Designing a minibinder against a putative bacterial gamma-glutamylcyclotransferase

This site on a putative bacterial gamma-glutamylcyclotransferase poses a mixed chemical problem. Aromatic rings and small nonpolar side chains lie among polar groups and exposed backbone, so a binder must cover greasy surface without stranding hydrogen-bonding partners. Every structure and effect described here is a structural model's prediction, plausible but untested by experiment.

Target sequence: MTDRLFVYGSLAPGRPNAHVLAEVPGTWEAATVRGALRQQGWGAAIGYPGIVVDEGGDEVAGFVFSSDELGAHWAHLDQFEGEGYVRMLVPAKLETGAIVQAYIYALSGNDLSQNPSGGG

Starting binder, 68 residues: NKRDKRILRILTIIFKILQALLRRLNRRYQREGGNSKIIKAMIITTDAIRSITFLLMLEVEKRIKKNQ

Backbone model:
């Protein structure tokens, strides 16, 4: 089964944590997801803010990683991102204009309620 | 083997400690206005160690799978 992950932070190719996905065979496509970046989450101070998904928000640029083997790695990815993030399905728009469903790691509600400098 | 499984367990504990520290440092960084150079340096260092720890965990898991 092919699963998809939208990557907008340090997991992307050429970025500090790209090694987390390096062993997983798959394909990368440029894409966008609607939402807002917030200076929250474990990577915010190092230039990788977290997203709050918002269908009425701006397009956030990133990549869709597609792989038949992501199912074997969700536990590793969940562990790496940690409790500040929730993995959820969202529509992602590919460069072709096509809409696909992809998982994303988005900021959890607890962090948002404690740090109102960013919005939902 | 048993040695690799023990190493993986130890690395996982270290990783979880580093994740908790990273989360606390980020919260403190935001509470202090997002300006502290010292807290930012601690975040960068903690993340680097966490990332290396995770890489080592992935490597040890591969060795365990090879021995199945």
């Amino acid at each position: 089964m092919t699963d998809r992950l939208f990557v907008y932070g340090s997991l992307a190719p050429g970025r500090p944590n790209a090694h987390v996905l390096a062993e997983v065979p798959g394909t990368w496509e440029a894409a966008t997801v609607r939402g807002a970046l917030r200076q929250q989450g474990w990577g915010a101070a190092i230039g990788y803010p977290g997203i709050v998904v918002d269908e009425g928000g701006d397009e956030v640029a990133g990549f869709v990683f597609s792989s038949d083997e992501l199912g074997a790695h969700w536990a590793h990815l969940d562990q790496f991102e940690g409790e500040g993030y929730v993995r959820m399905l969202v529509p992602a728009k590919l460069e072709t204009g096509a809409i696909v469903q992809a998982y994303i790691y988005a900021l959890s509600g607890n962090d948002l309620s404690q740090n109102p400098s960013g919005g939902g | 083997n048993k040695r690799d499984k023990r190493i993986l367990r130890i690395l996982t504990i270290i990783f979880k400690i580093l994740q908790a520290l990273l989360r606390r440092l980020n919260r403190r960084y935001q509470r202090e206005g997002g300006n502290s150079k010292i807290i930012k340096a601690m975040i960068i260092t903690t993340d680097a160690i966490r990332s290396i720890t995770f890489l080592l965990m992935l490597e040890v898991e591969k060795r365990i799978k090879k021995n199945q």

The binder meets the site with two helices. Each design is compared with the parent, the best design so far, and every replacement is in the binder.

Design 1. How would you categorise Q19H? Result: affinity-enhancing, by prediction. In helix 1, Gln19 hydrogen-bonds to the backbone of target Gln79 and Phe80. Histidine bonds instead to the Glu81 and Glu83 backbone and packs against Trp42, Gly82 and Glu83. Its ring probably helps by combining polar bonding with surface coverage. Q19H is carried forward.

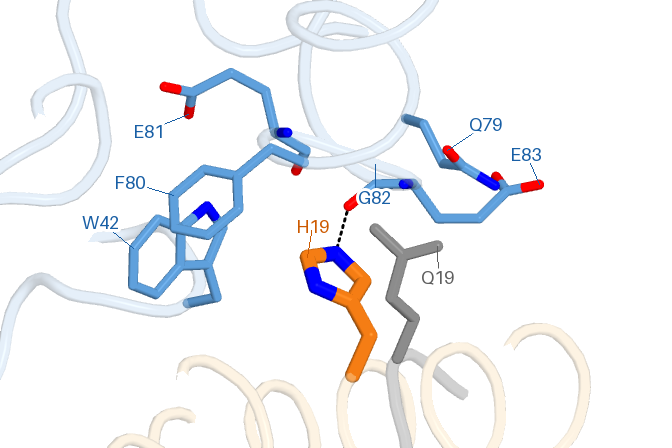
Q19H near target Trp42 and Gln79 to Glu83, with the old side chain gray, the new one orange and target residues blue. Each close-up shows one of several predicted models, with close polar atoms joined by dashes; the text goes by what most predictions agree on, which may be fewer bonds.

Design 2. What do N26S, R50K, S51H and L55Q together do to affinity? Result: they are predicted to lower it. In helix 1, serine keeps Asn26's hydrogen bond to the target Gly41 backbone but misses Ala45. In helix 2, Lys50 loses arginine's packing on target Trp42, His51 moves from target His19 to Pro16 and Phe80, and Gln55 hydrogen-bonds to that His19. No single replacement can be blamed. The parent stays.

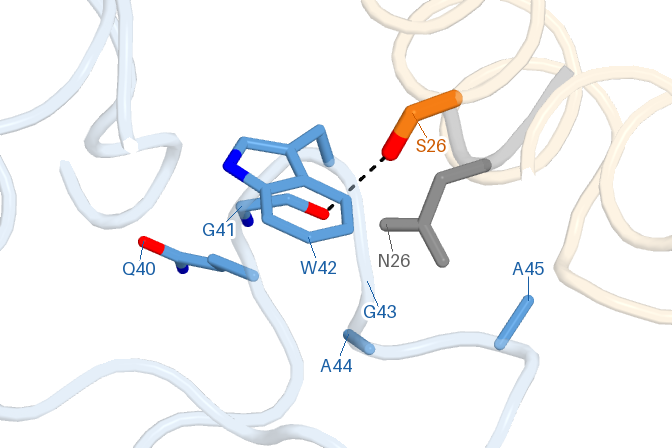
N26S beside target Gly41, Trp42 and Ala45.

Design 3. Is I43A favourable or unfavourable for binding? Result: strongly favourable in the model. Ile43, in helix 2, rests on target Ala45, whereas alanine only grazes Ala45 and Ile46. Binder Ser51 gains hydrogen bonds to target Asn17 and His19. Removing bulk may let the helix settle more comfortably. I43A joins the parent.

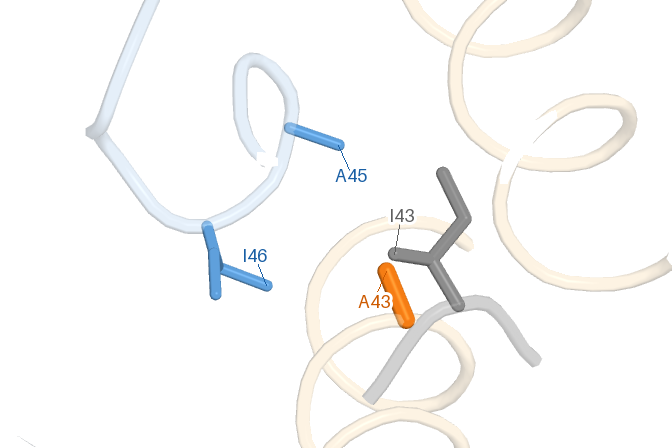
I43A beside target Ala45 and Ile46.

Design 4. How would you categorise Q30L? Result: predicted to be affinity-reducing. Glutamine and leucine at this helix 1 position both lie against target Gln39, so the contacts do not explain the decline. The parent keeps Gln30.

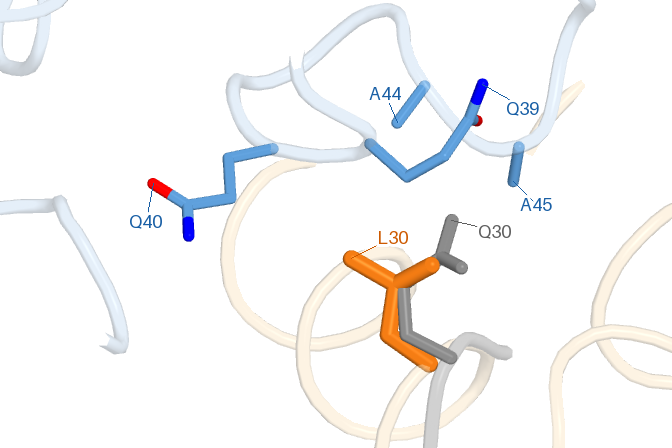
Q30L near target Gln39, Gln40 and Ala44.

Design 5. What do N26Q, I44A, M57F and E61H do to affinity? Result: they lower predicted affinity sharply. In the parent, Asn26 bonds to the target Gly41 and Ala45 backbone, Ile44 packs against Ile46, Met57 brushes Gln79, and Glu61 hydrogen-bonds to His76. The model cannot place the variant reliably, so its contacts and the cause remain unknown. The parent stays.

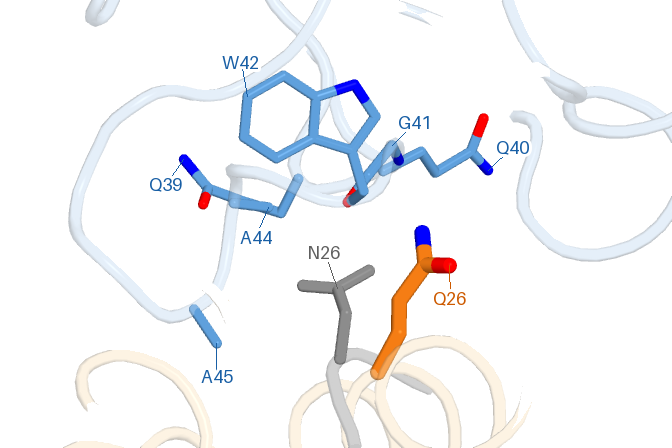
N26Q, laid onto the parent's pose, near target Gly41, Trp42 and Ala45.

Design 6. Is L55V favourable or unfavourable for binding? Result: neither; it looks neutral in the model. Leu55, in helix 2, leans on target His19, which the shorter valine scarcely reaches. That packing seems to matter little. The parent keeps Leu55.

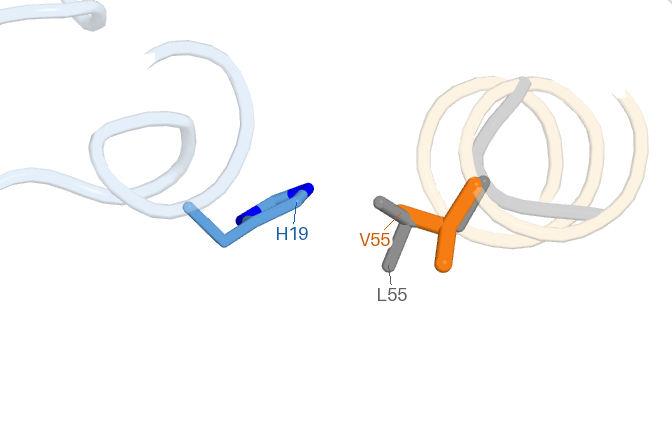
L55V beside target His19.

Design 7. How would you categorise F15Y, H19I, L22M and I44Y together? Result: strongly affinity-reducing, by prediction. Ile19 still touches target Trp42 but cannot make histidine's hydrogen bonds. Tyr15 bonds to the target Phe80 backbone but leaves Gln79, while Met22 and Tyr44 keep their predecessors' partners, Trp42 and Ile46. Binder Arg50 also loses its bond to Phe80. Lost polar contacts may contribute, but no replacement is isolated. The parent stays.

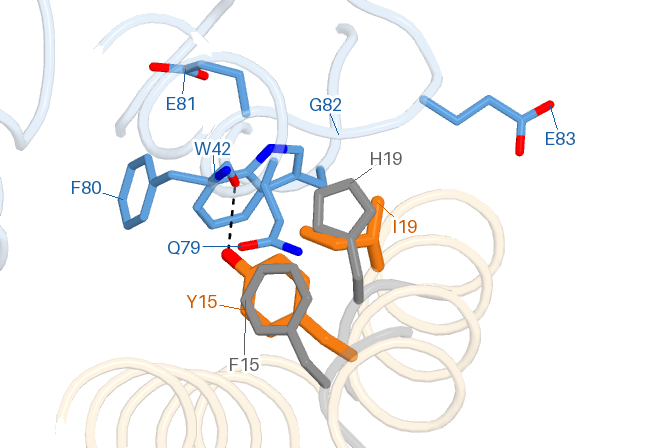
H19I and F15Y near target Trp42 and Gln79 to Glu83.

Design 8. What does M57T do to affinity? Result: nothing meaningful; predicted affinity holds steady. Met57, in helix 2, only skims target Gln79, and threonine makes no lasting contact, so there is apparently little to lose. Met57 remains.

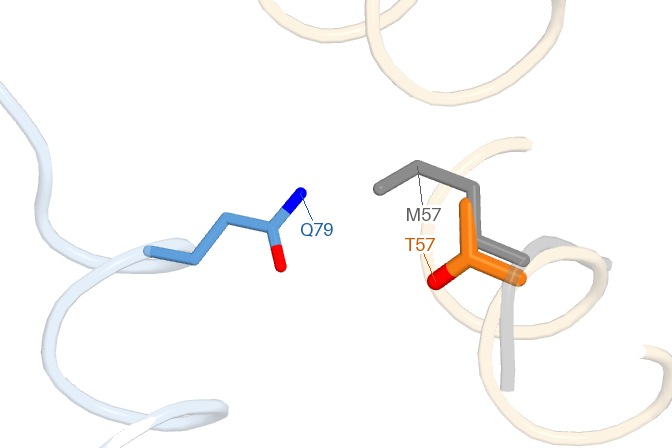
M57T near target Gln79.

Design 9. Is K62V favourable or unfavourable for binding? Result: predicted to be unfavourable. Lys62, in helix 2, forms a salt bridge with target Glu23 that the short, uncharged valine cannot make. Binder Ser51 also loses its bond to target His19. Either loss could account for the decline. Lys62 remains.

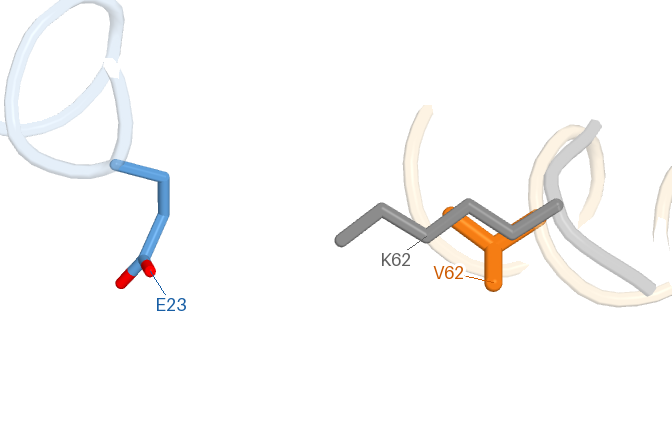
K62V near target Glu23.

Design 10. How would you categorise N26K? Result: strongly affinity-reducing in the model. Lysine gives up Asn26's bonds to the target Gly41 and Ala45 backbone and lies against Trp42 instead. Binder His19 and Arg23 lose contacts too, suggesting that the long, charged side chain disturbs helix 1's fit. The parent stays.

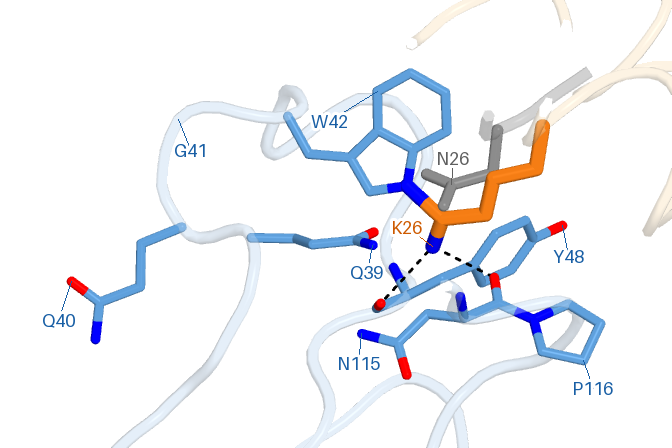
N26K near target Gln39, Gly41 and Trp42.

Design 11. What does L55E do to affinity? Result: no meaningful change is predicted. Like valine, glutamate keeps only a glancing contact with target His19 where leucine packs, so the position seems tolerant even of charge. Leu55 remains.

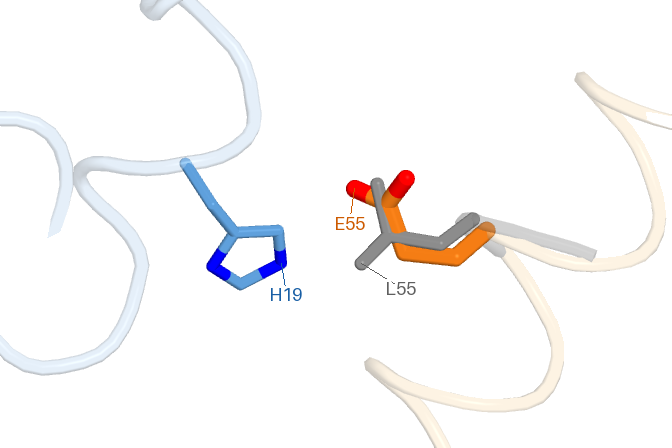
L55E beside target His19.

Design 12. Is Y29F favourable or unfavourable for binding? Result: unfavourable, by prediction. Both rings cover target Ala45 from helix 1. The missing hydroxyl has no evident partner, and although binder Ser51 loses its bond to target His19, the local contacts offer no explanation. Tyr29 remains.

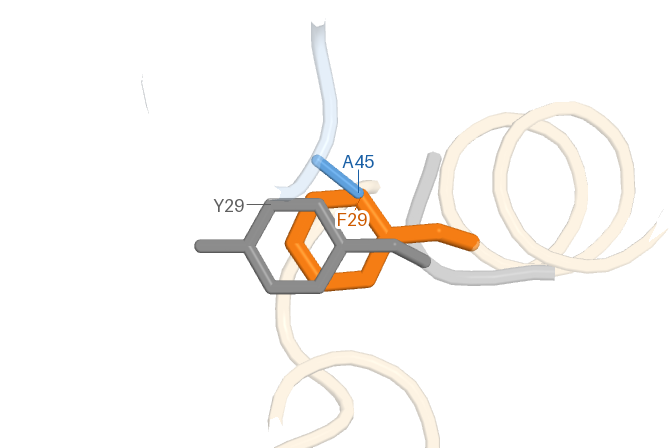
Y29F beside target Ala45.

Design 13. How would you categorise Y29H? Result: affinity-reducing in the model. Histidine also rests on target Ala45, and binder Gln30 even gains a bond to the target Gln39 backbone. Tyrosine's greater reach may matter, since both smaller rings fare worse. The parent stays.

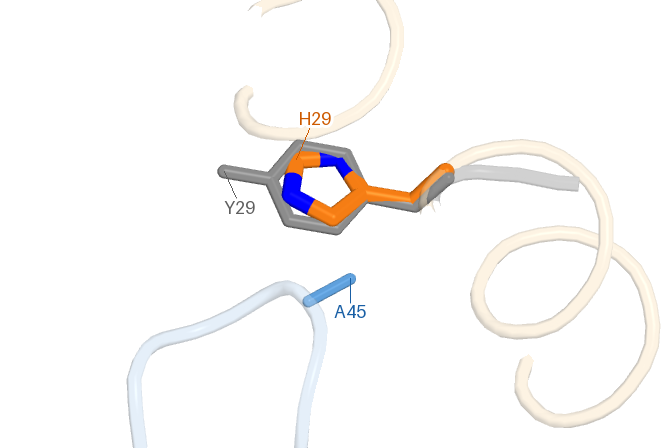
Y29H beside target Ala45.

Design 14. What does N26I do to affinity? Result: it is predicted to lower it sharply. Isoleucine packs against target Gly41, Trp42 and Ala45 but cannot replace asparagine's hydrogen bonds. Binder Arg23 and Gln30 lose packing, so branched bulk may crowd this spot. The parent stays.

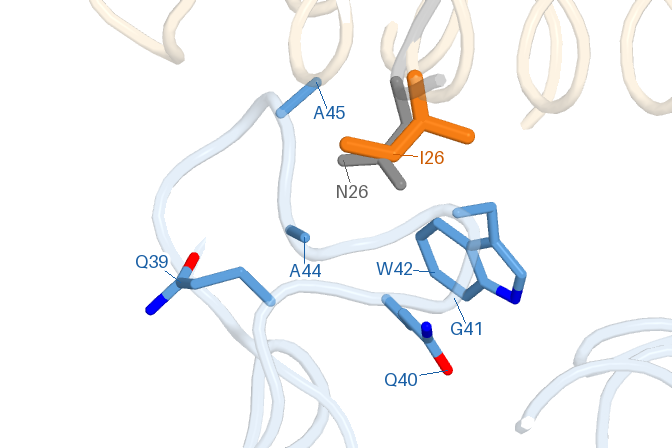
N26I beside target Gly41, Trp42 and Ala45.

Design 15. Are I17R, N26A, Q30L and L55V together favourable or unfavourable for binding? Result: favourable, by prediction. Ala26 trades asparagine's backbone bonds for packing on target Trp42, and Leu30 reaches Ala44 as well as Gln39. Position 17 stays clear of the target, and Val55 just brushes target His19. Alone, Q30L is predicted to hurt and L55V to be neutral, so context seems to matter. Perhaps the small alanine lets leucine approach, but no replacement can take the credit. All four are carried forward.

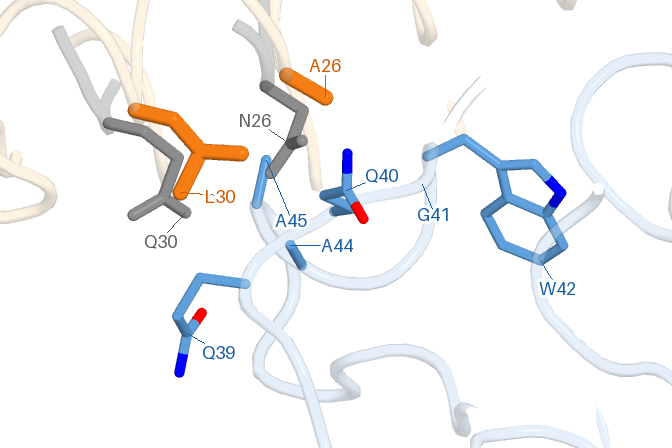
N26A and Q30L near target Gln39, Trp42 and Ala44.

Design 16. How would you categorise R23D? Result: predicted to be affinity-enhancing. Arg23, in helix 1, packs against target Glu83 and forms a salt bridge with it. Aspartate abandons both and only grazes Trp42. The contacts do not explain this gain. R23D is kept.

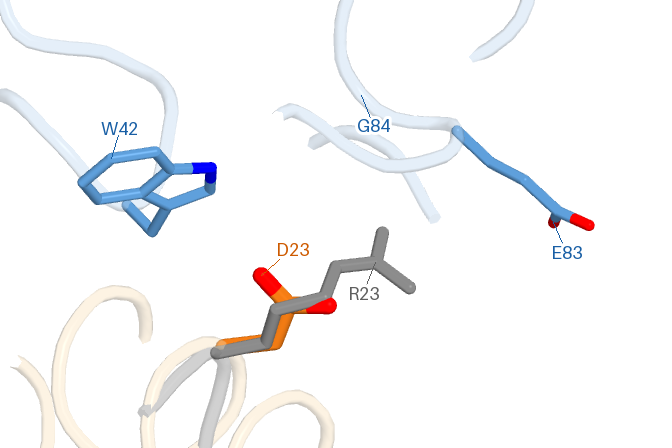
R23D near target Trp42 and Glu83.

Design 16 is the best overall, predicted to bind far better than the start and with a confidently modelled interface. It carries I17R, Q19H, R23D, N26A, Q30L, I43A and L55V.

Final binder: NKRDKRILRILTIIFKRLHALLDRLARRYLREGGNSKIIKAMAITTDAIRSITFVLMLEVEKRIKKNQ

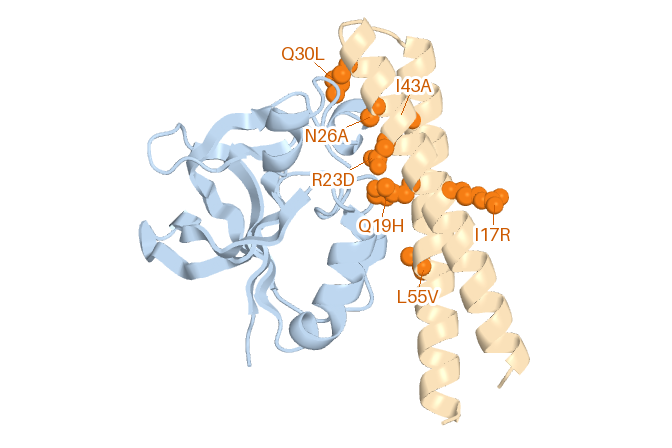
The final complex, with the target pale blue, the binder pale orange and side chains that differ from the start as orange spheres.

What does this target want? The predictions favour covering its aromatic residues: binder His19, Leu22, Ala26 and Arg50 against Trp42, and Phe15 and Phe54 against Gln79 and Phe80. Along the neighbouring target stretch from Gln39 to Ile46, they favour tyrosine at binder position 29, small alanine at 43 and nonpolar Ile44, with Leu30 succeeding only in a combination that includes Ala26.

Polar side chains complete the modelled interface. Binder Asp47 and Ser51 bond to target Asn17, Ser51 also to target His19, Arg50 to the Phe80 backbone, and Glu61 to His76. Several of these positions are never varied alone, so their support is mainly structural.

Binder positions 55 and 57 look tolerant. Aspartate is favoured over arginine at 23, and lysine over valine at 62, although the final model no longer shows the lysine's salt bridge. Above all, the predictions argue against long or branched side chains at 26 and a return to bulk at 43.